# Shaping a minibinder against a DUF1905 domain

A tryptophan on a helix of the target, a DUF1905 domain-containing protein from a Chloroflexota bacterium, marks a site that extends across charged side chains to neighboring strands. A 74-residue minibinder meets this surface mainly with its second and third helices. All structures and binding changes here are computed, not measured.

Target sequence: MTAVSFSTIAQPNPQALLLIEIPERVVLKLEAGKRVPVRVTLNGVKYRSTIAVYGGRYYLPARKEICAAAKLVPGGRARVSLEVDTAPRTVEVPADLATALSAAKLRDGFNAFSFSHQREFIGWVTSAKRAETRAARIPKVVAQVRAKTRAASSR

Starting binder: GLEELLQKFMDRFNEIIRKARETGDYDEAQQEFFELFFEIEAVVDRTEDPEEKDRIQDQLEFMIAIKREAFAGQ

Every substitution is in the binder. Each mutant is built on and compared with the reference, the best design so far.

## Phe34→Tyr and Glu61→Arg

Phe34, on helix 2, packs against target Glu120 and Trp124; Glu61, on helix 3, touches target Arg35 and hydrogen-bonds to Ser116. In this mutant, the binder's predicted hold is much weaker. Tyr34 keeps both partners, but Arg61 loses the hydrogen bond and brings positive charge beside Arg35, a plausible source of repulsion.

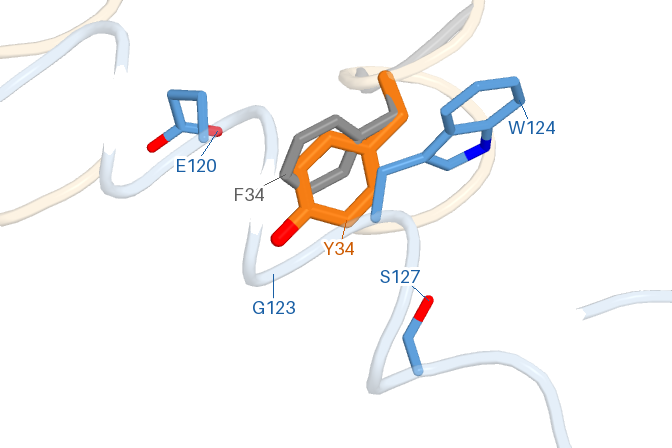
Phe34→Tyr overlaid near target Glu120 and Trp124, with the old side chain gray, the new one orange and target residues blue. In every panel, a dashed line is a polar contact in that particular model; the text goes by what most predictions agree on, which may be fewer bonds.

## Asp27→Gln and Asp58→Tyr

Asp27, on helix 2, grazes the target, while Asp58, on helix 3, forms salt bridges with target Lys34 and Arg35. Against the reference, the computed outcome is negative for binding. The pose shifts, with Gln27 on target Trp124 and Tyr58 on Leu19. Losing the bridges may contribute.

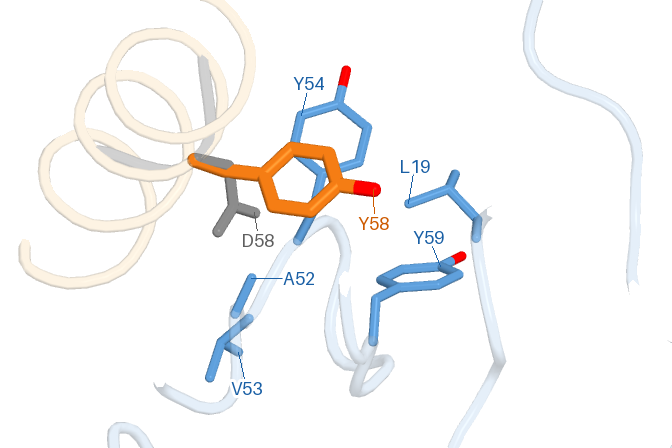
Asp58→Tyr overlaid near target Leu19, Val53 and Tyr54.

## Ala72→Leu

Ala72, in the binder's tail, has no steady partner. As far as predicted binding goes, leucine is about neutral. It reaches target Arg63, but such a peripheral contact probably buries little surface.

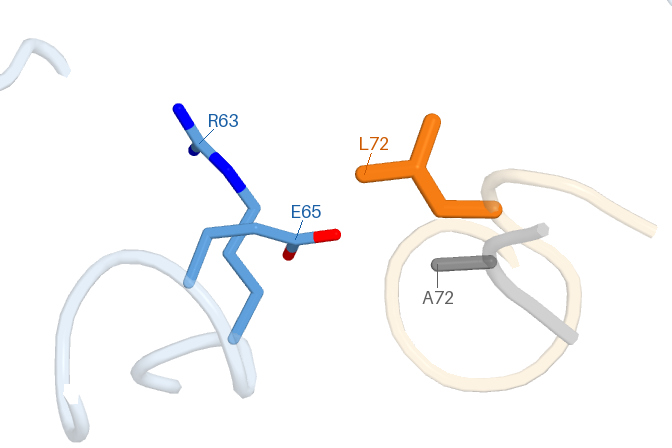
Ala72→Leu beside target Arg63 and Glu65.

## Phe38→Met and Asp54→Gln

Phe38, on helix 2, rests on target Phe121 and Gln144; Asp54, on helix 3, pairs with target Lys34 and Arg35. The mutant is a large predicted regression from the reference. Met38 loses Phe121 and Gln54 makes neither salt bridge, so either change could be responsible.

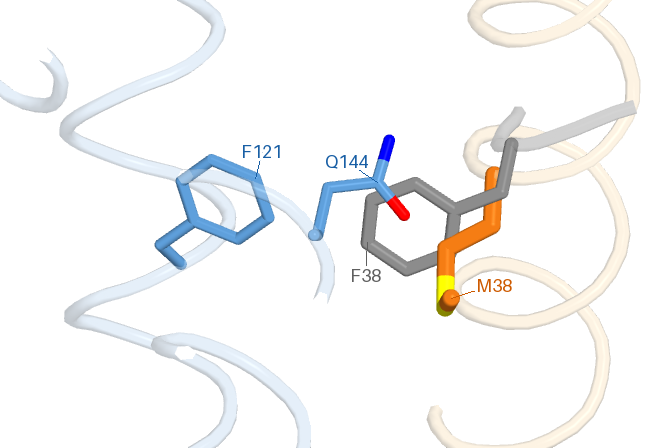
Phe38→Met beside target Phe121 and Gln144.

## Glu69→Tyr

Glu69, late in helix 3, touches target Leu17 and Pro61 and forms a salt bridge and hydrogen bond with Arg63. There is reason to expect little change in binding with tyrosine. It spreads over target Ala16, Leu17, Leu18, Ala62 and Arg63 and hydrogen-bonds to the Leu18 backbone, perhaps offsetting the lost bridge.

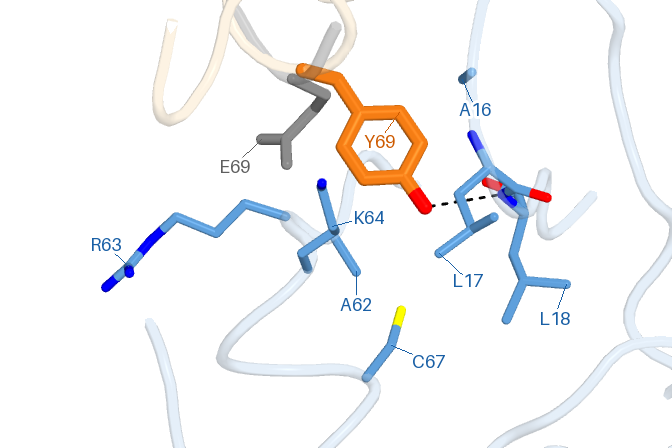
Glu69→Tyr among target Leu17, Leu18 and Arg63.

## Asp27→Tyr and Ile64→Ser

Asp27 brushes target Lys129 and Arg137, and Ile64, on helix 3, leans on target Glu120. With these substitutions, the complex is predicted to form about as readily. Tyr27 packs against target Trp124 and Lys140, and Ser64 hydrogen-bonds to Glu120; gains and losses apparently balance. The starting design remains the reference.

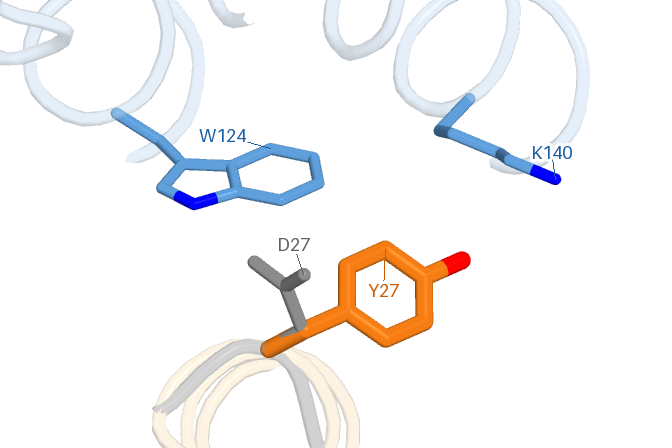
Asp27→Tyr overlaid near target Trp124 and Lys140.

## Gln31→Tyr and Asp54→Glu

Gln31, on helix 2, touches target Trp124, and Asp54 bridges to target Lys34 and Arg35. The mutant's modelled hold is stronger, and it becomes the reference. Tyr31 packs on target Gln144, Glu54 retains the Lys34 bridge, and binder Phe38 gains target Phe113 and His117. Helix 2 may sit better, though neither substitution can be credited alone.

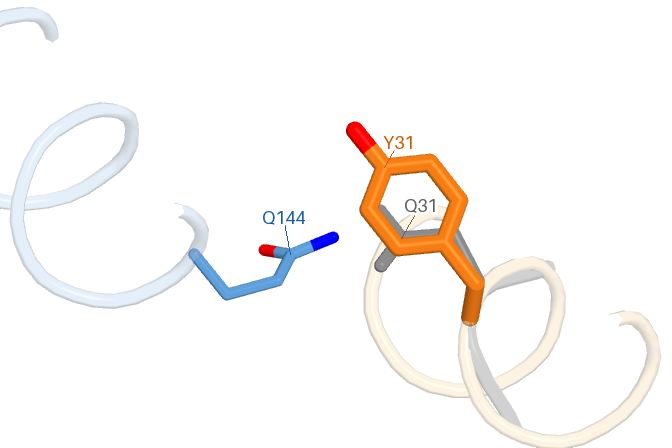
Gln31→Tyr overlaid near target Gln144.

## Phe38→Tyr

Phe38 now nestles among target Phe113, His117, Phe121 and Lys148. The computed outcome for tyrosine is strongly negative for binding. Tyr38 touches target Ala147 and Lys148 but none of the three rings, suggesting that this aromatic pocket cannot accommodate a hydroxyl.

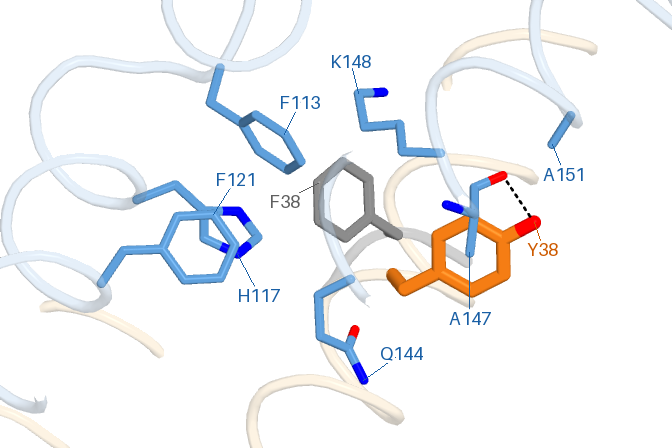
Phe38→Tyr among target Phe113, His117, Phe121 and Lys148.

## Asp58→Leu and Glu61→Gln

Asp58 pairs with target Lys34 and Arg35, while Glu61 contacts target Arg35 and Ser116. For predicted binding, the combination is highly detrimental. Gln61 preserves its contacts, but Leu58 cannot form salt bridges, and binder Phe38 loses its aromatic partners. The missing charge at 58 is a likely contributor.

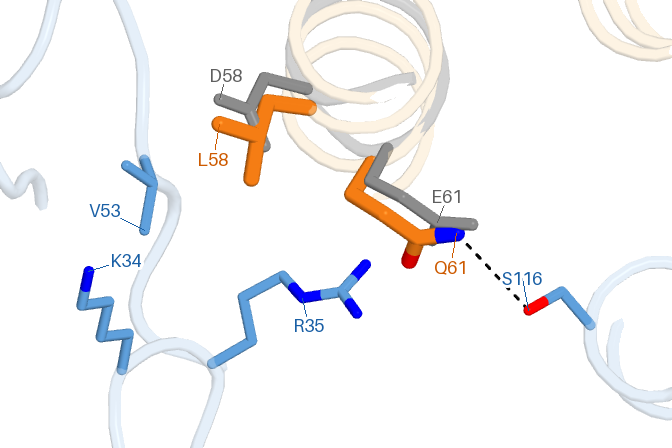
Asp58→Leu and Glu61→Gln near target Lys34, Arg35, Val53 and Ser116.

## Phe38→Glu

Phe38 lies between the target's aromatic pocket and Lys148. Glutamate here is a large computed step back from the reference. It forms a salt bridge with Lys148 but abandons the rings, and one ion pair seemingly cannot replace that packing.

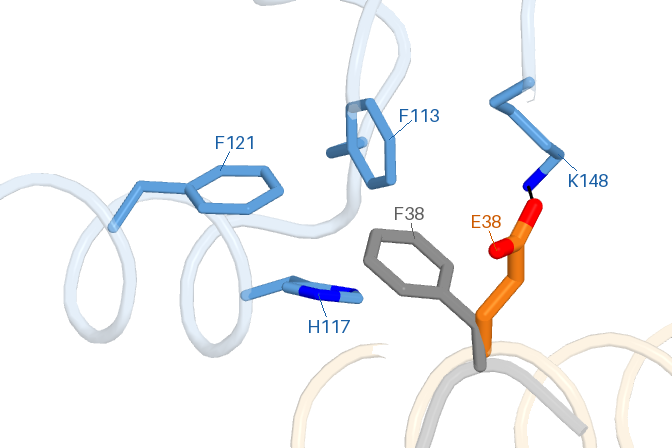
Phe38→Glu near target Phe113, His117, Phe121 and Lys148.

## Phe34→Leu and Glu61→Gln

Phe34 contacts target Glu120, Phe121, Trp124 and Gln144; Glu61 contacts target Arg35 and Ser116. There is reason to expect stronger binding from this mutant, which becomes the reference. Both new residues keep the same partners, so the contacts do not readily explain the gain. Gln61 is evidently tolerated, which casts further suspicion on Leu58 in the earlier pairing.

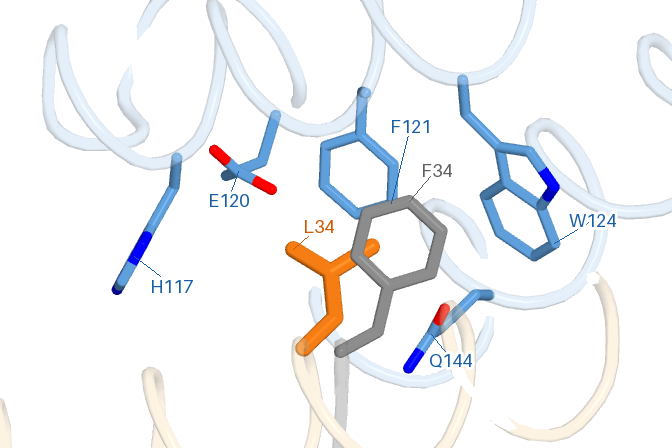
Phe34→Leu among target Glu120, Phe121, Trp124 and Gln144.

## Tyr31→Gln and Glu69→Trp

Tyr31 packs on target Gln144, and Glu69 engages target Pro61 and Arg63. With both replaced, the complex is predicted to form far less readily. No reliable binding arrangement emerges, so the cause cannot be traced to particular contacts.

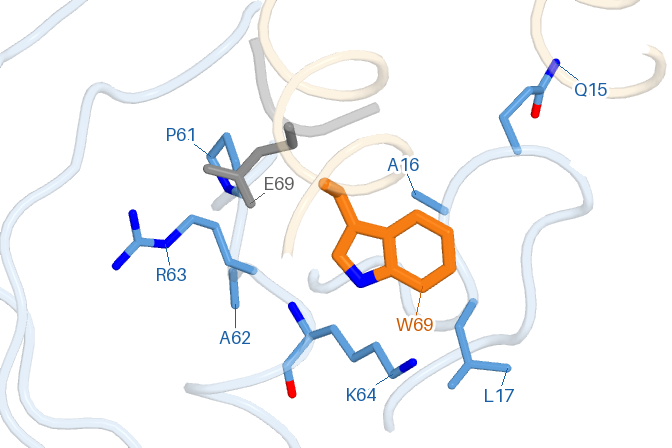
Glu69→Trp near target Leu17, Pro61 and Arg63.

## Glu35→Leu and Phe38→Gln

Glu35, on helix 2, hydrogen-bonds to target Gln144 and pairs with Lys148, beside the pocket holding binder Phe38. The mutant's predicted hold is much weaker. Leu35 only skims Gln144, while Gln38 leaves the rings for the Gln144 backbone. Lost charge pairing and lost packing may both matter.

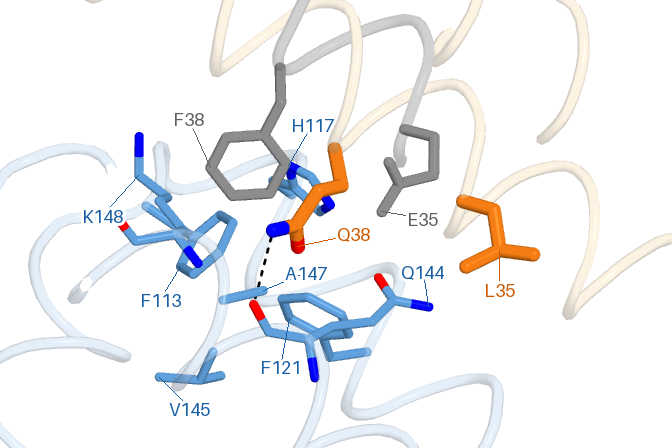
Phe38→Gln and Glu35→Leu near target Phe121, Gln144 and Lys148.

## Tyr31→Phe and Phe62→Tyr

Tyr31 contacts target Gln144, and Phe62, on helix 3, covers the target strand residues Ala52, Val53 and Tyr54. Relative to the reference, the computed outcome is unfavorable. Phe31 preserves its contacts, whereas Tyr62 keeps only Tyr54, hinting that a hydroxyl suits this nonpolar patch poorly.

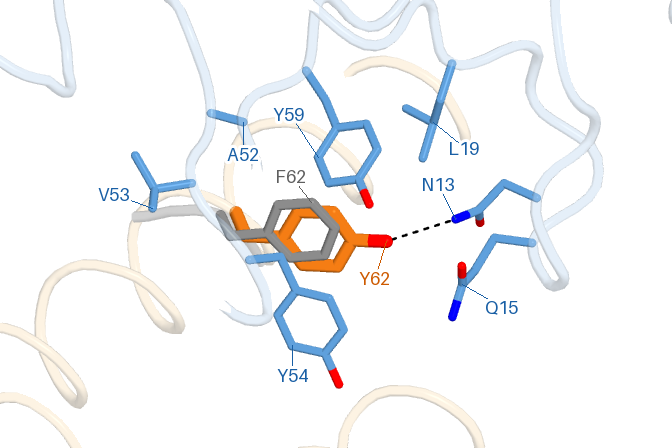
Phe62→Tyr beside target Ala52, Val53 and Tyr54.

## Ala65→Val

Ala65, on helix 3, scarcely reaches target Ala52 and Pro61. For predicted binding, valine is beneficial, and the mutant becomes the reference. Val65 packs against target Thr50, Ala52 and Pro61, probably filling a gap with its extra methyl groups. Nearby, binder Gln61 trades its hydrogen bond to target Ser116 for one to the Ile51 backbone.

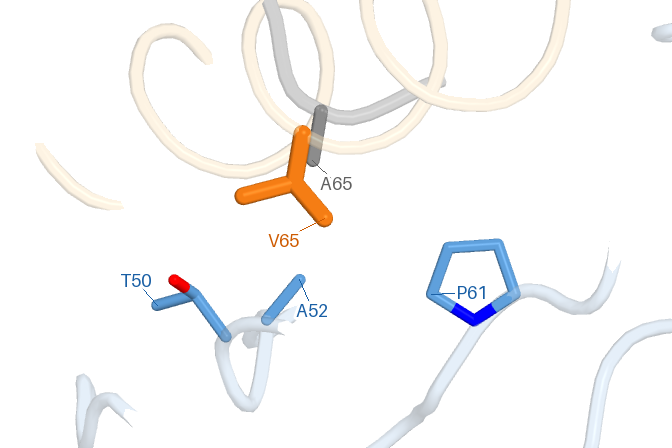
Ala65→Val against target Thr50, Ala52 and Pro61.

## Glu41→Phe and Asp58→Trp

Glu41, on helix 2, hydrogen-bonds to target Ser114 and His117, while Asp58 bridges to target Lys34 and Arg35. The mutant is a severe predicted regression, with no dependable placement on the target. Exchanging two well-paired acids for bulky rings plausibly disrupts both regions.

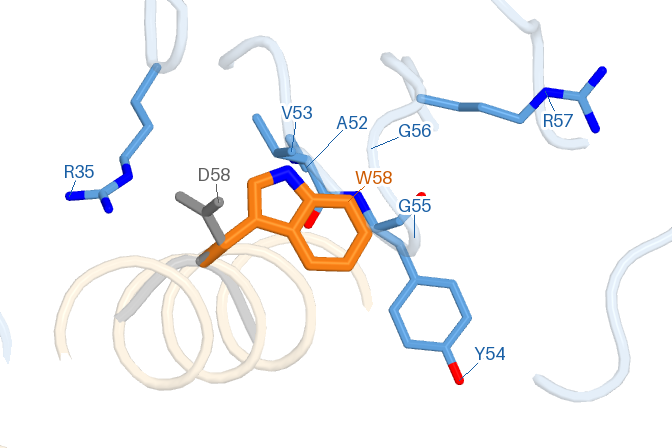
Asp58→Trp overlaid on the reference pose near target Arg35, Val53 and Tyr54.

## Tyr31→Trp

Tyr31 packs on target Gln144 and hydrogen-bonds to it through the backbone. There is reason to expect much weaker binding with tryptophan. Trp31 lies instead on target Trp124 and Lys140, and binder Asp27 loses its Lys140 salt bridge, suggesting that the larger ring displaces a useful neighbor.

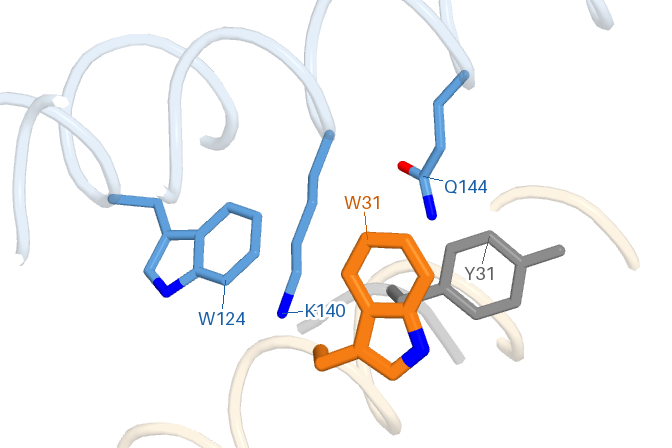
Tyr31→Trp near target Trp124, Lys140 and Gln144.

## The resulting design

The best design carries Gln31→Tyr, Phe34→Leu, Asp54→Glu, Glu61→Gln and Ala65→Val. Its interface is confidently modelled, and its predicted binding is far better than the starting binder's.

Final binder: GLEELLQKFMDRFNEIIRKARETGDYDEAQYEFLELFFEIEAVVDRTEDPEEKERIQDQLQFMIVIKREAFAGQ

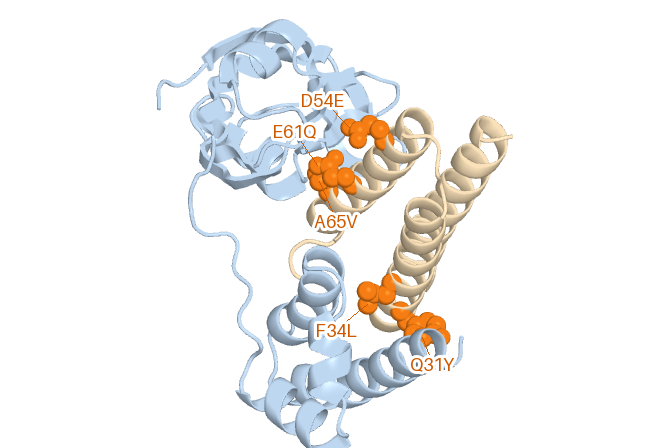
The final complex, with the target pale blue, the binder pale orange and side chains that differ from the start as orange spheres.

## What the predictions favor

On binder helix 2, the predictions favor phenylalanine at 38, against target Phe113, His117 and Phe121; tyrosine or glutamate alone there is very costly. Tyrosine at 31 and leucine at 34 suit the surface around target Gln144 and Trp124, although each arrived with a second substitution. Acids at 27, 35 and 41 supply the surrounding polar contacts.

On helix 3, they favor acids at 54 and 58 facing target Lys34 and Arg35, glutamine at 61, and nonpolar Phe62 and Val65 over the target's strands. Extra packing from Tyr69 or Leu72 brings no clear predicted gain.

The changes to avoid are replacing Phe38 and enlarging Tyr31 to tryptophan. On the less certain evidence of paired substitutions, the predictions also disfavor neutralizing 54 or 58, a positive charge at 61 and a hydroxyl at 62.